Client: The target is archaeal large ribosomal subunit protein eL30: MDIDRGIRVAVDTGNVILGSKRTIQSLKLGKGKLVVMASNIPEDLKEDIEYYAKLSEIPVYTHEGTSVELGSVCGKPFTVGALLIQDPGDSTILEMVG

The starting antibody Fv, numbered sequentially along each chain, is: VH: QVQLVQSGAEVKKPGASVKVSCKASGYTFDKYAINWVRQATGQGLEWMGWIKPGNGEAGYAQKFQGRVTMTRNTSISTAYMELSSLRSEDTAVYYCARQAETRLSYFLDYWGQGTTVTVSS VL: QSVLTQPPSVSAAPGQKVTISCSGSSSNIGSLGVSWYQQLPGTAPKLLIYDNNKRASGIPDRFSGSKSGTSATLGITGLQTGDEADYYCGTYDFLLEGYTVFGGGTKLTVL

Modelled complex:
Amino acid sequence: MDIDRGIRVAVDTGNVILGSKRTIQSLKLGKGKLVVMASNIPEDLKEDIEYYAKLSEIPVYTHEGTSVELGSVCGKPFTVGALLIQDPGDSTILEMVG
Amino acid sequence: QVQLVQSGAEVKKPGASVKVSCKASGYTFDKYAINWVRQATGQGLEWMGWIKPGNGEAGYAQKFQGRVTMTRNTSISTAYMELSSLRSEDTAVYYCARQAETRLSYFLDYWGQGTTVTVSS
Amino acid sequence: QSVLTQPPSVSAAPGQKVTISCSGSSSNIGSLGVSWYQQLPGTAPKLLIYDNNKRASGIPDRFSGSKSGTSATLGITGLQTGDEADYYCGTYDFLLEGYTVFGGGTKLTVL
Repeated sequence: MDIDRGIRVAVDTGNVILGSKRTIQSLKLGKGKLVVMASNIPEDLKEDIEYYAKLSEIPVYTHEGTSVELGSVCGKPFTVGALLIQDPGDSTILEMVG
Repeated sequence: QVQLVQSGAEVKKPGASVKVSCKASGYTFDKYAINWVRQATGQGLEWMGWIKPGNGEAGYAQKFQGRVTMTRNTSISTAYMELSSLRSEDTAVYYCARQAETRLSYFLDYWGQGTTVTVSS
Repeated sequence: QSVLTQPPSVSAAPGQKVTISCSGSSSNIGSLGVSWYQQLPGTAPKLLIYDNNKRASGIPDRFSGSKSGTSATLGITGLQTGDEADYYCGTYDFLLEGYTVFGGGTKLTVL
């Protein structure tokens, strides 16, 4: 199972927060198992994500695709700048990124 | 050629609902999201939401959450937008538009002609 | 109120050049492609430019787009009276999650 399929299965079967703002808000509360960031995420949002993820020891994975491409991976017709996997469901994504 | 043809003008009283249709032709209907955008007289463009025609999933601007429903009938390549609990400030031209994409952007490449909805008592 | 700021109006004489600005932030124009739409009086908007600087099909090369930092610019040369319209920029925003953002629009008058 490749990374993109792992992300999509987590979105379809698990509990995944989509969006940079919602991801940061959840990280401030110490919630989540894995952050995935788009390659074109603005530097200030990237720094916030990395900062709060580090405080809660949550790993951060930078996807090679843009927020448009990551949105498509998630099956959405909108940009996804970052997402937070809280429950991977049937996905092995947490084991693939580590 | 891609074409989006919308239903005709509507006059409604406050509290009623309106359902606007948008018939697509000239492309594979299921491959492109449809967005709804409205414009009050003399005002700018206001995005309302999208529908993904393949599975019927829709997302709405927070302002319209709870009052708007976007649906489709894939057998006739038609998208619908229904707005309930109408108020006078809902008086506007309502557009459907096809969403296209590149690696770095989404954009609305084809627009319907617009449907005027007038809400008055 | 608008995330994308445009001047409310611009004007120029026929044959001249005009630019229309669209100011945003790193969370939108700075990271994502910008589109431009022309709305002639009484008509639906029409796509002019997508992905910052690419012309839509059938759009003449006197329409151009560019982006620098968090600002985008629509340029129109050889102005014609038929260019008199409202012009909107559009993009997405990393913080507004899941929806299209339009500028407030710029009314172009050709005098």

Consultant: The structures are computed rather than measured, so every effect on binding is a prediction.

Client: What happens in the first round, with VH glutamate 101 to arginine, threonine 102 to histidine and tyrosine 106 to arginine?

Consultant: Predicted binding is greatly reduced. VH Tyr106 lies against target Val68, Pro77, Phe78 and Thr79; arginine offers hydrogen bonds but loses that packing. VH Arg101 leaves target Val68, and VH 102 stays peripheral. Charge may suit this largely nonpolar patch poorly, though no replacement is isolated.

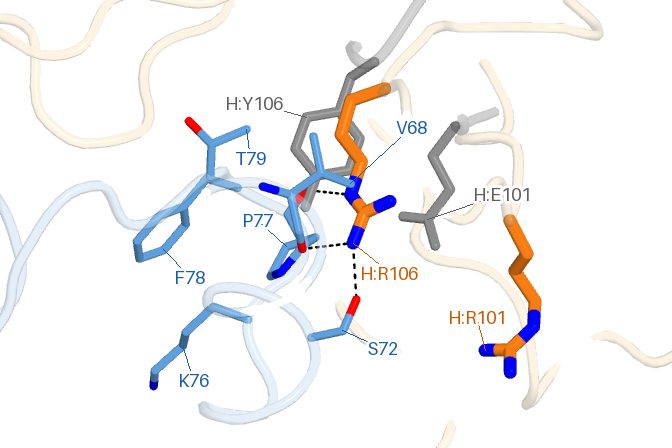
VH tyrosine 106 to arginine and glutamate 101 to arginine (old gray, new orange), near target Val68, Pro77 and Phe78 (blue). These views use one predicted model apiece and draw its polar contacts as dashes; some don't hold up in repeat predictions, and the text doesn't count them.

Client: And VH leucine 104 to phenylalanine with VL serine 31 to asparagine?

Consultant: Predicted binding is improved, and this becomes the template, the design carried forward. Both positions keep their partners: target Thr66 for VH 104, target Asn40 and Pro42 for VL 31. VH Lys52 gains contact with target Pro77, and VH Arg103 a hydrogen bond to target Glu64's backbone. Either replacement could be responsible.

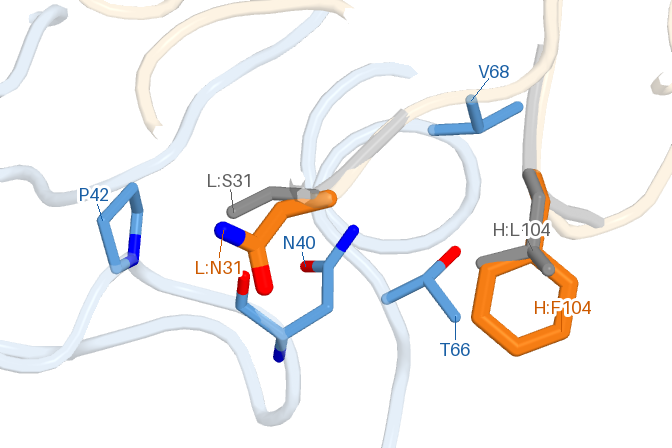
VH leucine 104 to phenylalanine and VL serine 31 to asparagine, near target Asn40, Pro42 and Thr66.

Client: What about VH tryptophan 50 to tyrosine, glutamine 99 to arginine and arginine 103 to isoleucine?

Consultant: The calculation strongly disfavors them. The antibody sits differently, with VH 50 and 99 off target Pro77, and VH 103 exchanging its salt bridge to target Glu69 for a backbone hydrogen bond to target Gln25. The shift obscures individual effects.

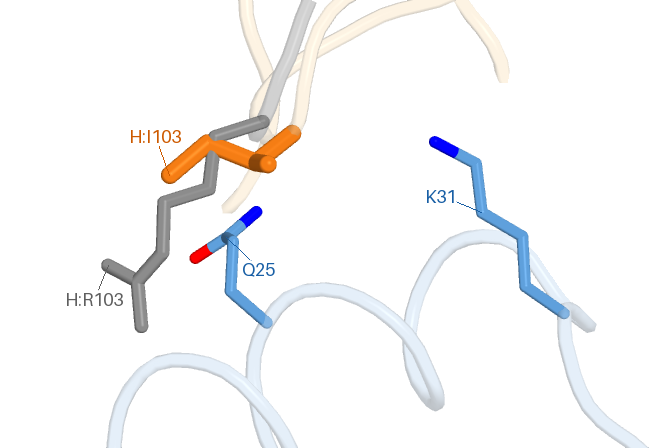
VH arginine 103 to isoleucine, with the old binder overlaid on the new pose, near target Gln25 and Lys31.

Client: VL serine 26 to leucine with asparagine 31 to methionine?

Consultant: Predicted binding is reduced. VL Met31 rests against target Asn40 and Pro42 but loses the backbone hydrogen bond to Asn40, while VL Leu26 finds no lasting partner. VL Phe94 and Leu95 also lose some packing, so the cost may be distributed.

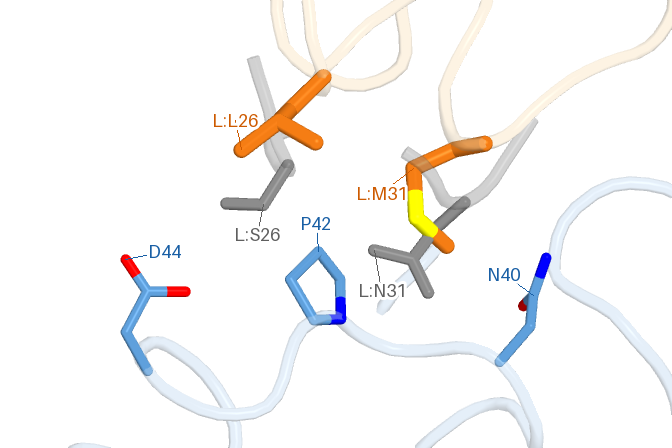
VL asparagine 31 to methionine and serine 26 to leucine, near target Asn40, Pro42 and Asp44.

Client: How about VH arginine 103 to glycine with VL serine 26 to phenylalanine?

Consultant: That is computed to be highly unfavorable. Glycine keeps the backbone hydrogen bond to target Thr66 but gives up arginine's packing and its bonds to target Glu64 and Glu69. VL Phe26 only grazes target Pro42, making the missing arginine the likelier cause.

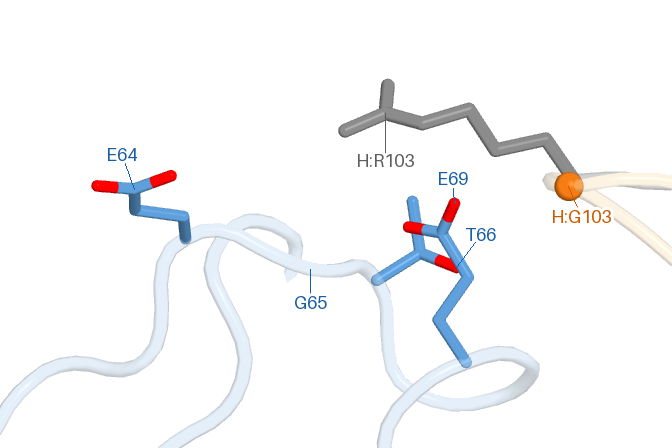
VH arginine 103 to glycine, near target Glu64, Thr66 and Glu69.

Client: And VH threonine 102 to isoleucine with VL phenylalanine 94 to valine?

Consultant: The pair is disfavored by the calculation. VL Phe94 spans target Asn40, Ile41, Pro42, Ser67 and Gly81, whereas valine reaches only Pro42. Since VH 102 remains marginal, the smaller side chain probably leaves useful space unfilled.

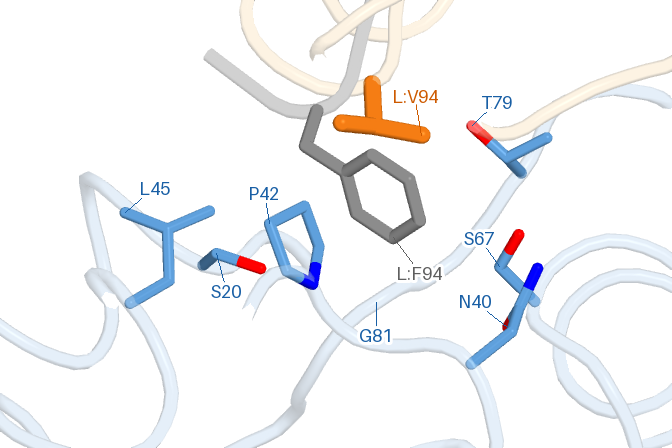
VL phenylalanine 94 to valine, near target Asn40, Pro42 and Ser67.

Client: What does VH tryptophan 50 to phenylalanine do alone?

Consultant: It reduces predicted binding. Both rings meet target Pro77 and Phe78, so the contacts do not explain the difference. Tryptophan's broader ring may cover them better.

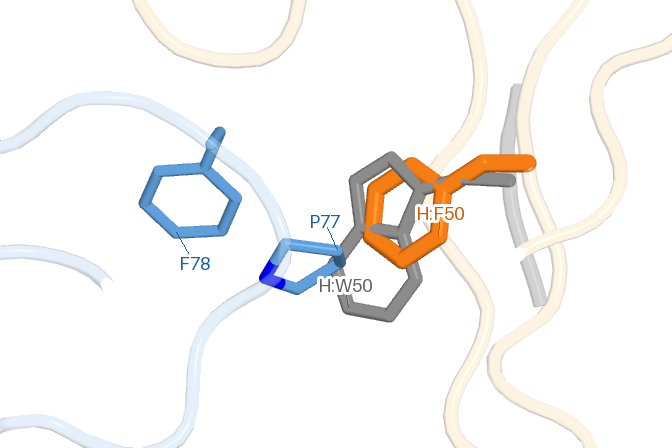
VH tryptophan 50 to phenylalanine, beside target Pro77 and Phe78.

Client: VH arginine 103 to lysine?

Consultant: Predicted binding is essentially unchanged, and the template keeps arginine. Lysine still lies along target Thr66 and Glu69, without the salt bridge or the hydrogen bond to target Glu64. Those particular bonds appear dispensable when a long, positive side chain remains.

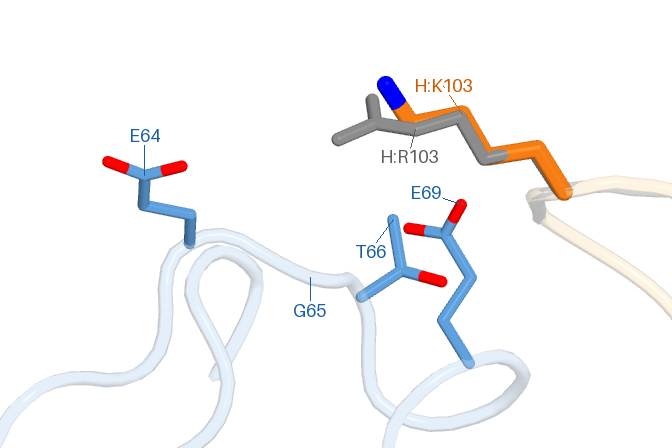
VH arginine 103 to lysine, near target Glu64, Thr66 and Glu69.

Client: What about VH arginine 103 to threonine with VL asparagine 31 to serine?

Consultant: This round is computed to be unfavorable. Both backbone hydrogen bonds survive, but VH Thr103 loses the packing and salt bridge at target Glu69, and VL Ser31 loses contact with target Pro42. Either shortening could contribute.

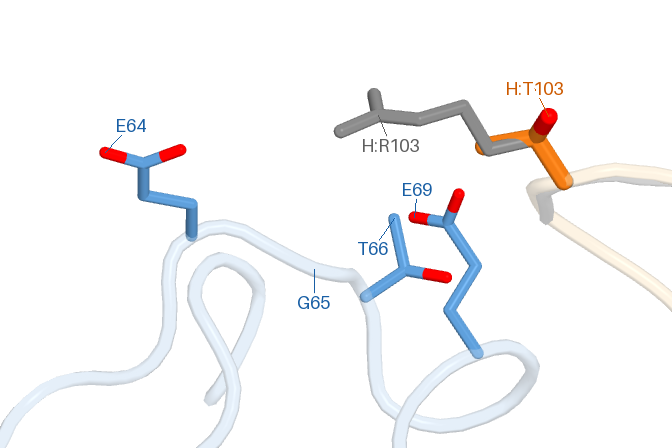
VH arginine 103 to threonine, near target Thr66 and Glu69.

Client: And VH arginine 103 to tyrosine?

Consultant: Predicted binding is reduced. Tyrosine contacts target Thr66 and Glu69 much as lysine does, yet it is neutral. The comparison suggests that positive charge near Glu69 matters even without a direct salt bridge.

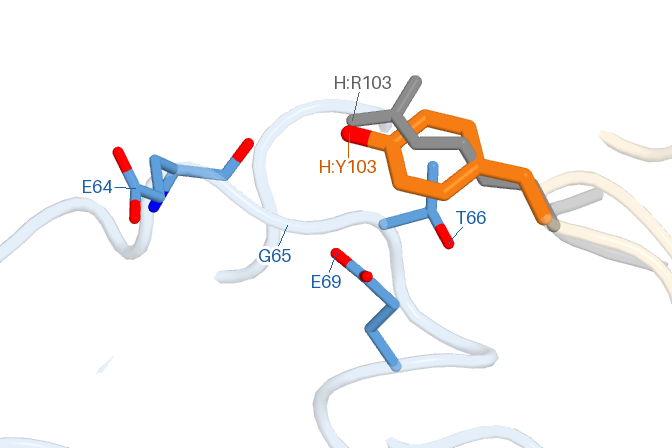
VH arginine 103 to tyrosine, near target Thr66 and Glu69.

Client: How does VH tyrosine 106 to leucine fare?

Consultant: The calculation favors it, and leucine joins the template. It keeps contact with target Val68, Phe78 and Thr79 while letting go of Pro77. No new contact explains the gain; a compact hydrophobic side chain may simply fit more comfortably.

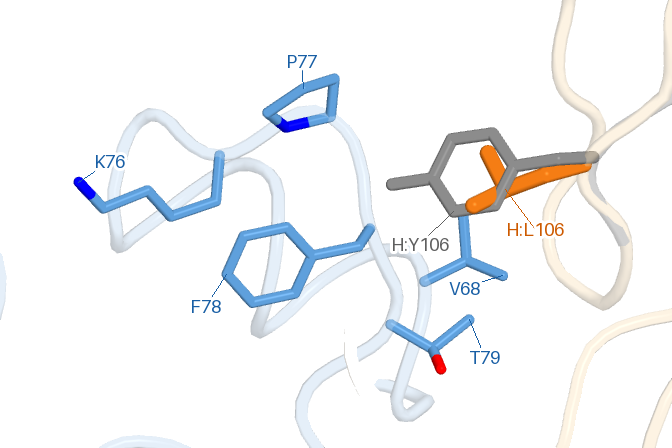
VH tyrosine 106 to leucine, near target Val68, Phe78 and Thr79.

Client: What about VH glutamate 57 to tyrosine and serine 105 to phenylalanine, plus VL phenylalanine 94 to methionine?

Consultant: Predicted binding is sharply reduced. VH 57 trades its salt bridge with target Lys76 for packing, VL Met94 retains only target Pro42, and VH 105 stays at the fringe. Losing the charge pair and losing the ring are both plausible causes.

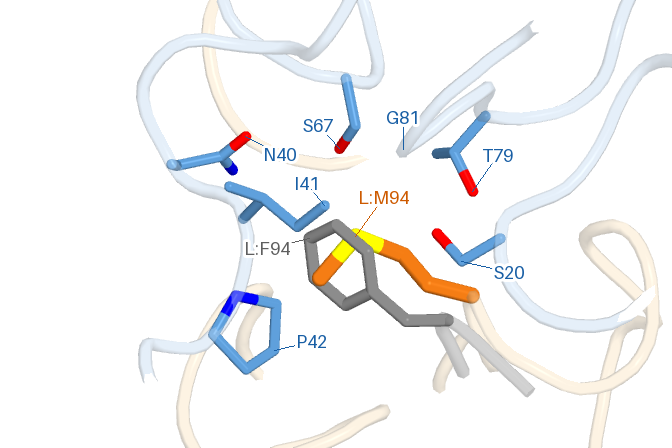
VL phenylalanine 94 to methionine, near target Ile41, Pro42 and Ser67.

Client: VL leucine 32 to methionine?

Consultant: The calculation shows little change, so the template stands. Either side chain only skims target Asn40, Ser67, Val68 and Thr79.

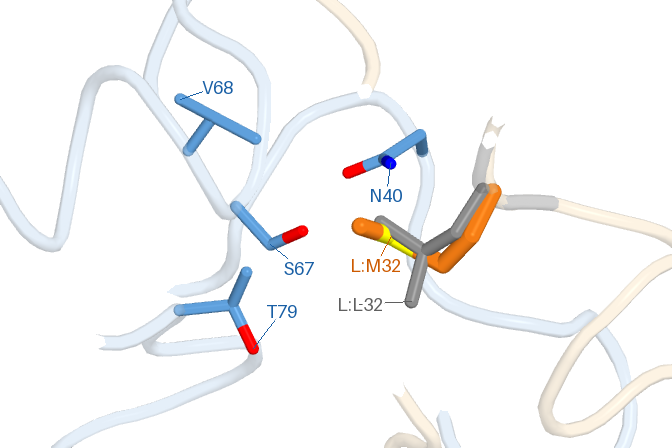
VL leucine 32 to methionine, near target Asn40, Ser67, Val68 and Thr79.

Client: And VL leucine 32 to methionine combined with VL tyrosine 92 to asparagine and VH glutamine 99 to leucine?

Consultant: Predicted binding is improved, and all three enter the template. VH Leu99 replaces a hydrogen bond to target Pro77's backbone with nonpolar contact against that residue. VL Asn92 keeps target Thr79 but releases Phe78. VL Met32 remains peripheral and makes little difference alone, which points toward the other replacements without separating them.

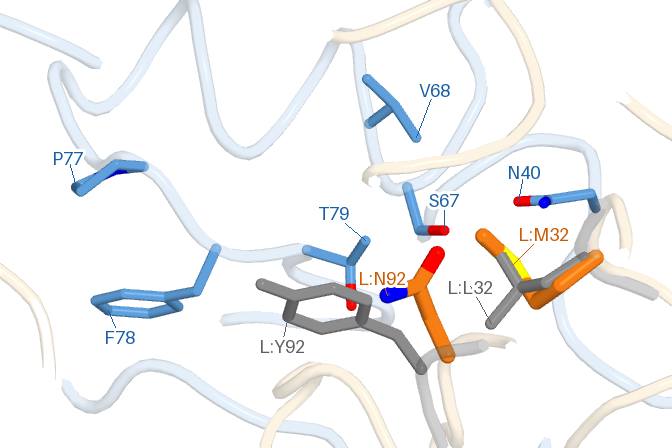
VL leucine 32 to methionine and tyrosine 92 to asparagine, near target Asn40, Phe78 and Thr79.

Client: What does VL serine 26 to methionine do?

Consultant: It leaves predicted binding about the same and is not kept. Serine brushes target Pro42 and Asp44, and methionine only Pro42, so the extra length seems to find little to hold.

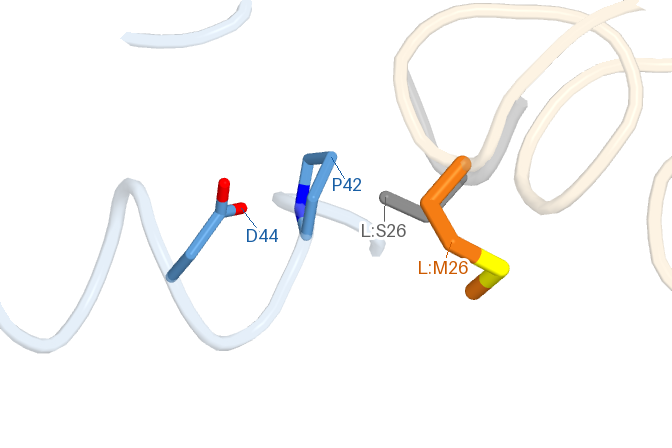
VL serine 26 to methionine, near target Pro42 and Asp44.

Client: And VL serine 27 to glycine?

Consultant: That is computed to be roughly neutral, and serine stays. Both residues hardly reach target Pro42, so there is probably little to lose.

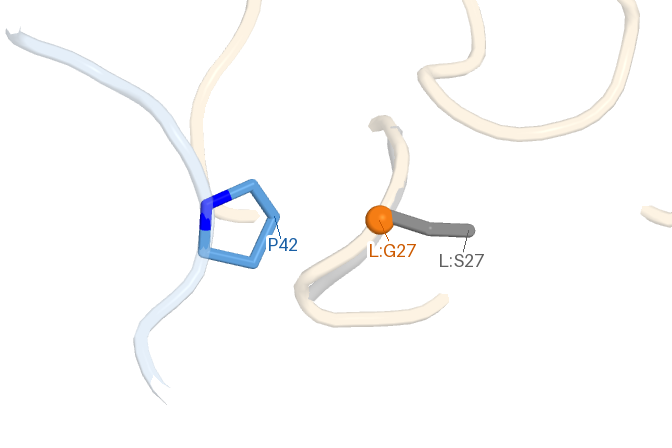
VL serine 27 to glycine, near target Pro42.

Client: Which design is best overall?

Consultant: The template carrying VH Leu99, Phe104 and Leu106 with VL Asn31, Met32 and Asn92. Its predicted binding is greatly improved over the start, and its interface is modeled with confidence.

Its sequence is: VH: QVQLVQSGAEVKKPGASVKVSCKASGYTFDKYAINWVRQATGQGLEWMGWIKPGNGEAGYAQKFQGRVTMTRNTSISTAYMELSSLRSEDTAVYYCARLAETRFSLFLDYWGQGTTVTVSS VL: QSVLTQPPSVSAAPGQKVTISCSGSSSNIGNMGVSWYQQLPGTAPKLLIYDNNKRASGIPDRFSGSKSGTSATLGITGLQTGDEADYYCGTNDFLLEGYTVFGGGTKLTVL

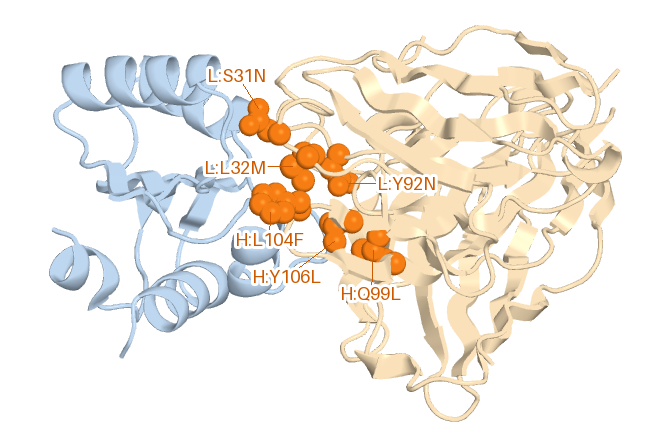
The final complex, with the target pale blue, the binder pale orange and changed side chains as orange spheres.

Client: What does this target want from a binder?

Consultant: The predictions favor nonpolar cover over target Val68, Pro77 and Phe78, with tryptophan at VH 50, leucine at VH 106 and possibly leucine at VH 99. Around target Pro42, they favor phenylalanine at VL 94, alongside VL Asn31 and its backbone hydrogen bond to target Asn40. They also favor complementary charges: arginine or lysine at VH 103 near target Glu69, and probably glutamate at VH 57 facing target Lys76.

They argue against neutral residues at VH 103 and a smaller ring at VH 50. Arginine at VH 106 and valine or methionine at VL 94 also look worth avoiding, though that evidence comes from combined replacements. Single replacements at the rim, at VL 26, 27 and 32, show little predicted benefit.